The target is an ACAD9/ACADV-like C-terminal domain-containing protein from a Verrucomicrobiota bacterium, possibly just one domain of it: MPVQGDQLRGHARQLGHLIRRFNFAVNRALITYREPILDMQLVQERIANAAMDLFASTCVLSRLDGEIQFARRNGDAAAPDHSAANLFLRQSFRRIRGFLAGLTNNDDKSVLATADSCLVEPHS

The starting binder is an antibody Fv: VH: EVQLVESGGGLVQPGGSLRLSCAASGFTSSFYSSHWVRQAPGKGLEWVASIVIFIGLTSYADSVKGRFTISADTSKNTAYLQMNSLRAEDTAVYYCARHVFSRGNRESFYFYFHYWGQGTLVTVSS VL: DIQMTQSPSSLSASVGDRVTITCRASQSIGNGLAWYQQKPGKAPKLLIYSASTLQSGVPSRFSGSRSGTDFTLTISSLQPEDFATYYCQQANLLTTFGQGTKVEIK

Structure prediction before any mutation:
Amino acid sequence: MPVQGDQLRGHARQLGHLIRRFNFAVNRALITYREPILDMQLVQERIANAAMDLFASTCVLSRLDGEIQFARRNGDAAAPDHSAANLFLRQSFRRIRGFLAGLTNNDDKSVLATADSCLVEPHS
Amino acid sequence: EVQLVESGGGLVQPGGSLRLSCAASGFTSSFYSSHWVRQAPGKGLEWVASIVIFIGLTSYADSVKGRFTISADTSKNTAYLQMNSLRAEDTAVYYCARHVFSRGNRESFYFYFHYWGQGTLVTVSS
Amino acid sequence: DIQMTQSPSSLSASVGDRVTITCRASQSIGNGLAWYQQKPGKAPKLLIYSASTLQSGVPSRFSGSRSGTDFTLTISSLQPEDFATYYCQQANLLTTFGQGTKVEIK
Repeated sequence: MPVQGDQLRGHARQLGHLIRRFNFAVNRALITYREPILDMQLVQERIANAAMDLFASTCVLSRLDGEIQFARRNGDAAAPDHSAANLFLRQSFRRIRGFLAGLTNNDDKSVLATADSCLVEPHS
Repeated sequence: EVQLVESGGGLVQPGGSLRLSCAASGFTSSFYSSHWVRQAPGKGLEWVASIVIFIGLTSYADSVKGRFTISADTSKNTAYLQMNSLRAEDTAVYYCARHVFSRGNRESFYFYFHYWGQGTLVTVSS
Repeated sequence: DIQMTQSPSSLSASVGDRVTITCRASQSIGNGLAWYQQKPGKAPKLLIYSASTLQSGVPSRFSGSRSGTDFTLTISSLQPEDFATYYCQQANLLTTFGQGTKVEIK
């Protein structure tokens, strides 16, 4: 499994790195913010979305590892095509990186102020 | 039927250690968090520690940081609380609790304790 | 450190009374608040989450509301089974509980 094993090991290393970044970034955000982070819905959504993508990627990688081990134990040389799983993992990791970057570097205050300004009704 | 069962409580001297277990059964969700909440005799609820399963994100109350460690074994559907350097003020009933994450709409990262065990008593006394 | 100040610490009421319990957060927590009921010798039971959402199986006489950092649990018509201690919880990863409110029969 040199070719498949190399790609899976690469995904596993990247997933492990992203889990560590997530844990650090979330703890930092919950502890070190001076303003009420809990009323910042956009930040909460980024955390939730990153967590969901991390979970899904763990499940995909775990299932692929199990399929490779099963095929090896039964002498089956033809593992399933992993191209869809590899695409999912690349896209998932890109989304996670974006969500984590947005926890501290974002335009949320400006976006919320602009939205309030646009929603003001003349009579209210 | 969904159930959480704590075990491992007992009498221990100050400075000692105990390991609590929370065995879960009947749950179908694979994305959840496990929590420990304690209640000293005649007192209110105090959150102790949390772990988000698979990701391994942990958090601790200031009163237990450095002394207690939360962990989980997903293959046994069991969460653990390792309690070291125990003090008299750690005497309490220890509950495990679980939050199950929805897979539907995007949700805020809040932890509501949907499920609770019956509790296990830890007594720290000379 | 988000402090949850719950009041009153205890109250006496008769069956049929409207009961109101409040919790104030030391800073904004959005709707990230839950209410629990605990009877003597039993584990807590979730009543309300997200400030105002009733947990499945909880009677409709229970309701929750928010005004800024002030949160209220209301029991519209107290029943004999409602004599218990009630706790609020702010529900982030570094979660905290209020001190509790004991509801006693008059």

Residues are numbered sequentially along each chain, not by an antibody scheme. Every structure and every effect on binding described here comes from computation, not from measurement.

The site is a helical, largely hydrophobic surface. At the start, VH Ile55 sits against target Phe22, Ala51 and Leu54, while VH Phe31, Phe54 and Phe109 cover the stretch from target Ile47 to Phe55. VL Ser28 and Leu93 meet target Pro36 and Leu30, respectively.

## Design 1: VL I29Q

VL Ile29, in CDR-L1, makes no consistent contact with the target. What does a polar glutamine do here?

Result: The mutation is predicted to be damaging. The modelled complex is too uncertain for its contacts to explain why, and the starting design stays.

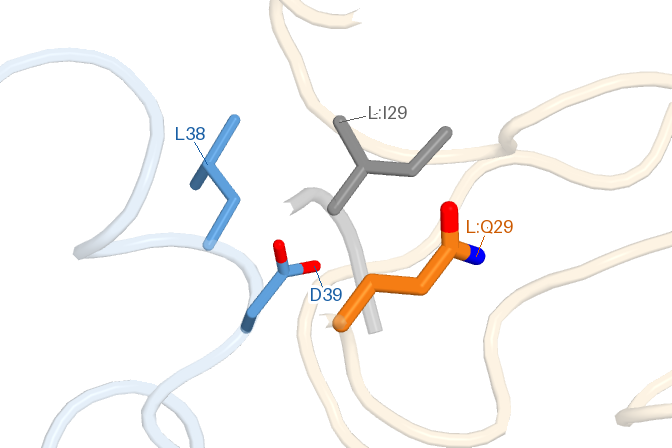
VL I29Q, with the old side chain in gray, the new one in orange, and target Leu38 and Asp39 in blue. In every panel, a dashed line is a polar contact in that particular model; the text counts only contacts that most of the models share.

## Design 2: VH Y110M

VH Tyr110, in CDR-H3, also lacks a steady partner on the target. How does a flexible methionine compare?

Result: Predicted binding is about the same, so tyrosine stays. Methionine only grazes target Gln44, and neighbouring VH Phe109 loses its backbone hydrogen bond to that residue.

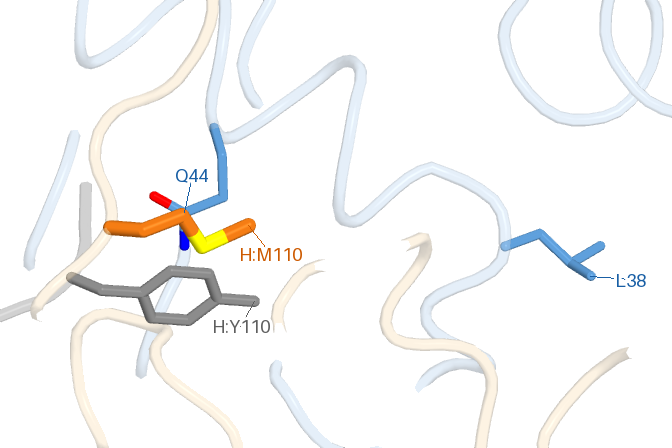
VH Y110M with target Leu38 and Gln44.

## Design 3: VH L57W

VH Leu57, in CDR-H2, rests against target Asn23 and Val26. What happens with a much larger tryptophan?

Result: This design is predicted to bind more tightly and becomes the best design so far. Trp57 keeps both contacts, reaches target Phe22 and Leu30, and adds a hydrogen bond to Asn27 and a backbone one to Asn23. A broad ring with a polar NH probably suits this mixed surface, outweighing the loss of VH Phe109's backbone bond to target Gln44.

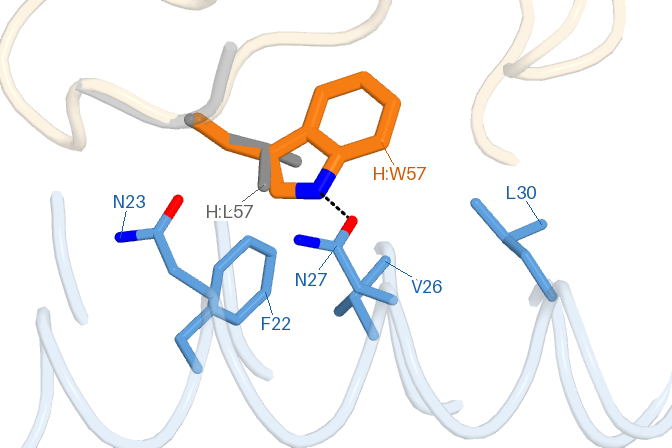
VH L57W with target Phe22, Asn23, Val26, Asn27 and Leu30.

## Design 4: VL N92I

VL Asn92, in CDR-L3, forms a hydrogen bond with target Gln44. What if a branched, nonpolar isoleucine takes its place?

Result: A predicted loss, and asparagine stays. Isoleucine meets target Leu38 but gives up the hydrogen bond. VH Phe31 also loses contact with target Ala51, and VL Leu93 with target Leu30, so the new packing seems too little compensation.

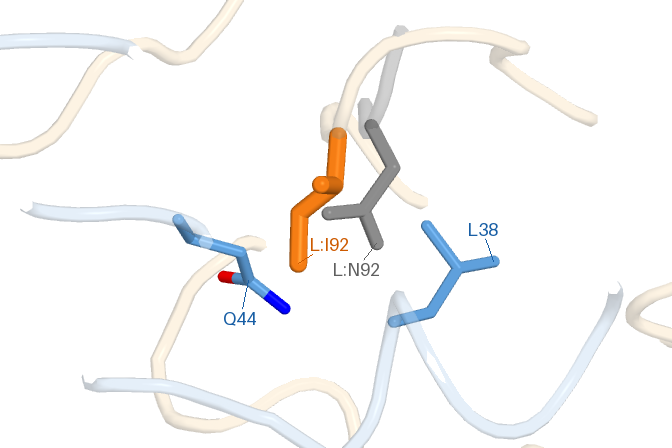
VL N92I with target Leu38 and Gln44.

## Design 5: VL N92L

Leucine is closer to asparagine in shape. How does it fare in place of VL Asn92 and its bond to target Gln44?

Result: The design is predicted to bind far more weakly and is dropped. No reliable binding arrangement emerges. As with isoleucine, losing the Gln44 contact may matter, but the size of the loss is unexplained.

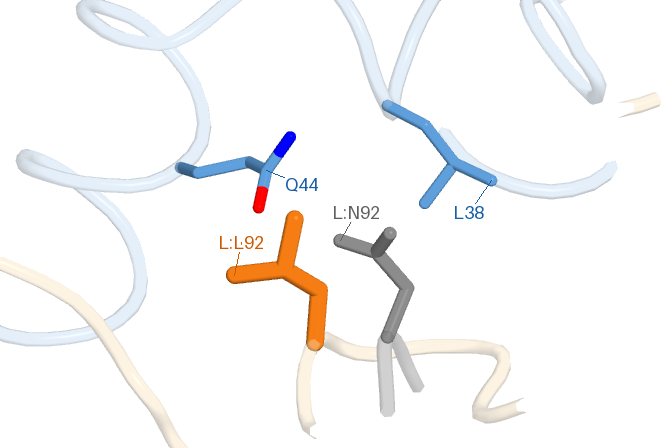
VL N92L with target Leu38 and Gln44.

## Design 6: VH R106Y

VH Arg106, in CDR-H3, forms a salt bridge with target Glu45. What comes of trading its charge for an aromatic ring?

Result: The swap is predicted to be tolerated, with no clear gain, and is not kept. Tyrosine lies against target Met52, perhaps making up for the salt bridge, or perhaps because neither contact matters much.

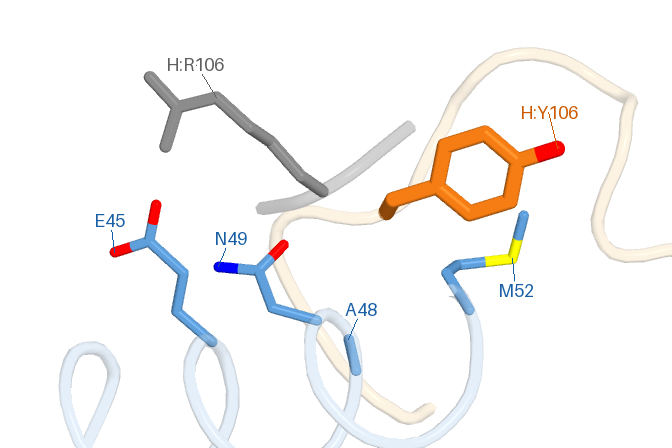
VH R106Y with target Glu45, Ala48, Asn49 and Met52.

## Design 7: VH S30R

VH Ser30, in CDR-H1, just brushes target Phe55. Does a long arginine make a difference?

Result: Predicted binding hardly moves, so serine remains. Arginine lies against Phe55, and VL Leu94 picks up target Leu30, but these extra contacts apparently add little.

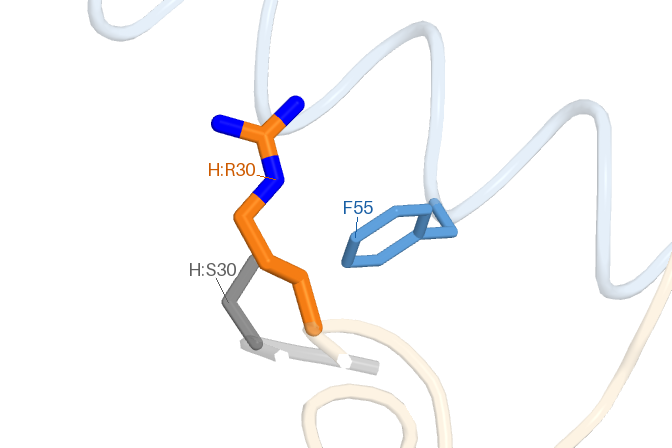
VH S30R with target Phe55.

## Design 8: VL N92F

VL Asn92 still holds its hydrogen bond to target Gln44. What does phenylalanine do in its place?

Result: A predicted gain, and the mutation joins VH L57W in the best design so far. The ring fits against target Ile37, Leu38 and Gln44. Nearby, VL Gln90 reaches target Leu38 and VL Gln27 bonds to the backbone of target Glu35, although VL Asp1 comes close to that glutamate's like charge.

Since isoleucine and leucine are predicted losses, hydrophobicity alone is not the explanation. The larger, flat ring probably spans a patch that they cannot.

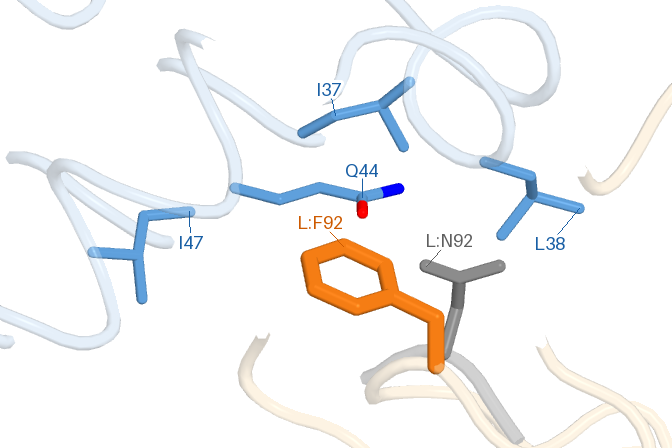
VL N92F with target Ile37, Leu38, Gln44 and Ile47.

## Design 9: VH I55F

VH Ile55, in CDR-H2, nestles among target Phe22, Ala51 and Leu54, with a backbone hydrogen bond to Asn23. How does this spot take an aromatic ring?

Result: The mutation is predicted to be damaging and is set aside. Phenylalanine keeps those contacts and adds target Ile19, but VH Trp57 loses its contact with target Phe22 and its backbone bond to Asn23. The extra bulk may displace that neighbour.

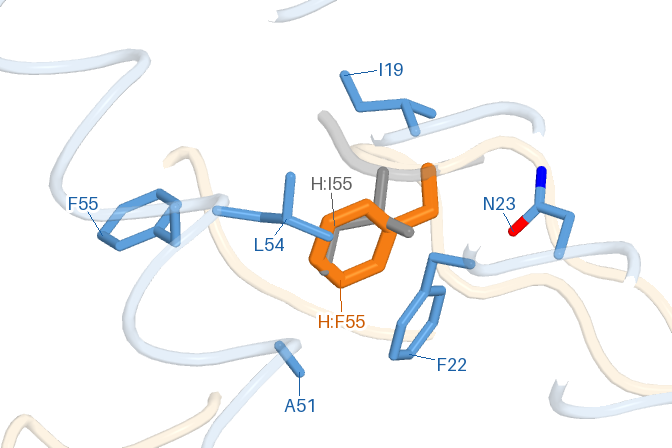
VH I55F with target Ile19, Phe22, Asn23, Ala51, Leu54 and Phe55.

## Design 10: VH R106S

In the best design so far, VH Arg106 makes its salt bridge with target Asp53. What if it shrinks to serine?

Result: The change is predicted to be neutral, and arginine stays. Serine only skims target Ala48. With a shifting partner and two very different replacements tolerated, the salt bridge probably contributes little.

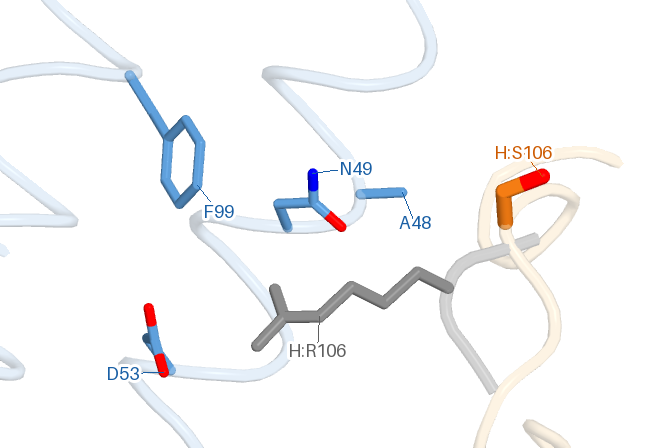
VH R106S with target Ala48, Asn49, Asp53 and Phe99.

## Design 11: VL I29Q

With VH L57W and VL N92F in place, VL Ile29 now touches target Leu38. What does glutamine do in this setting?

Result: This time it is predicted to be advantageous, and it is carried forward. Gln29 keeps the contact, and VL Gly30 gains a backbone-to-backbone hydrogen bond with target Leu38. VL Ile2 and Gln27 settle against target Glu35 and Pro36, respectively, and VL Asp1 no longer holds its charge near Glu35. Contacts of VH Trp57 with target Phe22 and VL Ser28 with target Asp39 lose their close packing.

The same mutation is a predicted loss in the starting design. The intervening mutations may have positioned CDR-L1 so that glutamine now helps its backbone meet the target.

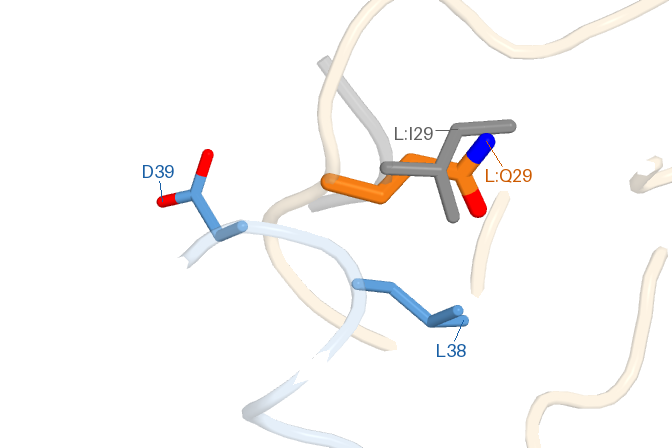
VL I29Q with target Leu38 and Asp39.

## Design 12: VH I55H

VH Ile55 still contacts target Phe22, Ala51 and Leu54 and makes a backbone bond to Asn23. How does histidine compare?

Result: A large predicted loss, so isoleucine stays. The model cannot place the binder with confidence, leaving no contacts to interpret. Burying a polar ring among nonpolar side chains is a plausible cost.

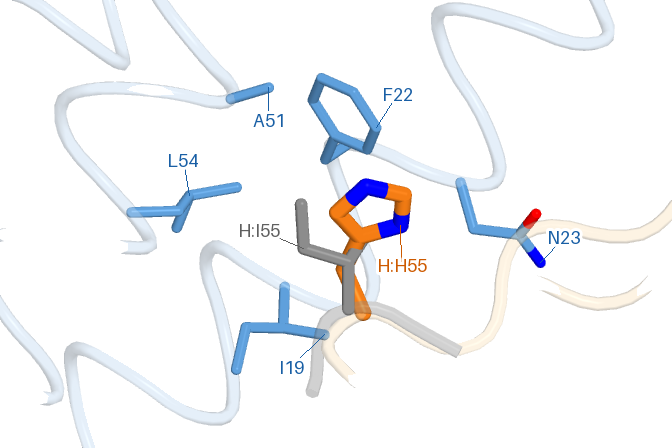
VH I55H with target Ile19, Phe22, Asn23, Ala51 and Leu54.

## Design 13: VL Q27Y

VL Gln27, in CDR-L1, lies along target Glu35 and Pro36. What does tyrosine change?

Result: Little changes in predicted binding, and glutamine is retained. Tyrosine touches Glu35 but not Pro36, suggesting that this position is fairly permissive.

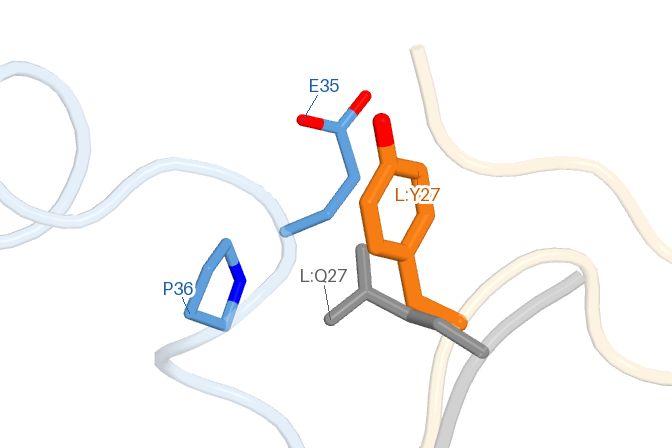
VL Q27Y with target Glu35 and Pro36.

## Design 14: VH I55V

Valine is one carbon smaller than isoleucine. How does it serve at VH Ile55, against target Phe22, Ala51 and Leu54?

Result: Valine is predicted to be tolerated, though it is not adopted. It keeps Phe22, Leu54 and the backbone bond to target Asn23 but loses Ala51, while VH Phe54 gains target Thr58. Taken with phenylalanine and histidine, this suggests a preference for compact, branched, nonpolar side chains.

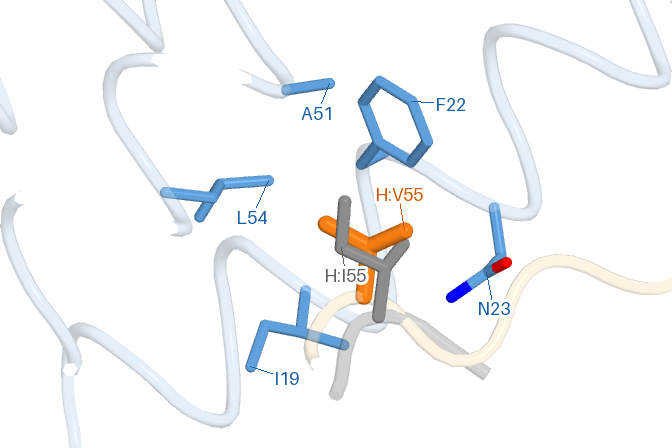
VH I55V with target Ile19, Phe22, Asn23, Ala51 and Leu54.

## Design 15: VL F92G

VL Phe92 covers target Ile37, Leu38 and Gln44. What happens with glycine, which has no side chain?

Result: The design is predicted to bind more weakly, and phenylalanine stays. Glycine scarcely reaches Leu38. VH Tyr110 loses a hydrogen bond it has by now formed with target Gln44, and VL Gln27 leaves target Pro36. New contacts from VH Trp57 to target Phe22, and from VH Arg106 to target Asn49 and Met52, apparently cannot replace the ring.

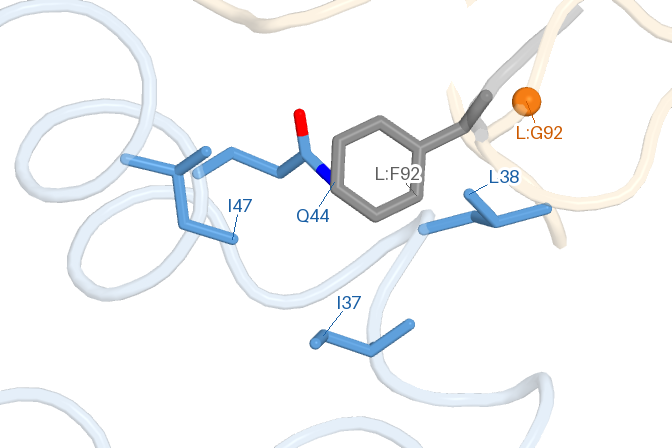
VL F92G with target Ile37, Leu38, Gln44 and Ile47.

## What this target wants

The best design overall is Design 11, carrying VH L57W and VL I29Q/N92F: VH: EVQLVESGGGLVQPGGSLRLSCAASGFTSSFYSSHWVRQAPGKGLEWVASIVIFIGWTSYADSVKGRFTISADTSKNTAYLQMNSLRAEDTAVYYCARHVFSRGNRESFYFYFHYWGQGTLVTVSS VL: DIQMTQSPSSLSASVGDRVTITCRASQSQGNGLAWYQQKPGKAPKLLIYSASTLQSGVPSRFSGSRSGTDFTLTISSLQPEDFATYYCQQAFLLTTFGQGTKVEIK

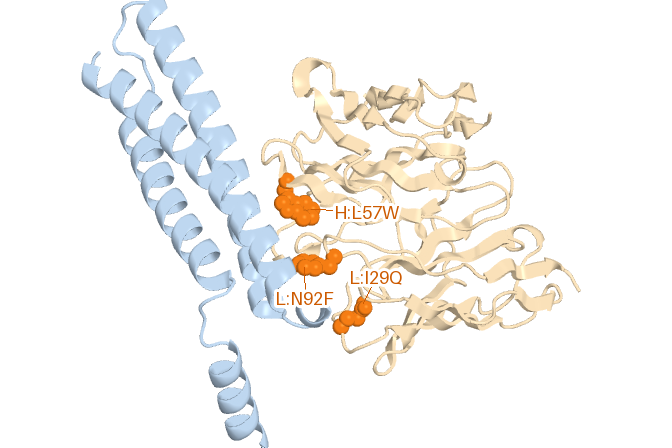
The whole final complex, with the target in pale blue, the binder in pale orange, and the side chains of VH L57W and VL I29Q/N92F as orange spheres.

This design is predicted to bind far more tightly than the start, with moderate confidence in its modelled interface.

On VH, the predictions favor isoleucine or valine at position 55, against target Phe22 and Leu54, and tryptophan at 57, combining packing and hydrogen bonds along target Asn23, Val26 and Asn27. VH Phe31, Phe54, Phe101 and Phe109 cover the hydrophobic surface around target Ile47, Ala51, Met52 and Phe55, though no mutation tests them.

On VL, they favor an aromatic ring at 92, across target Ile37, Leu38 and Gln44. Glutamine at 29, beside target Leu38, is a predicted gain with the other two mutations present and a loss without them.

The predictions argue against bulky or polar rings at VH 55, and against isoleucine, leucine or glycine at VL 92. The mutations tried at VH 30, 106 and 110 and at VL 27 make little predicted difference, even when they add a contact or remove a salt bridge.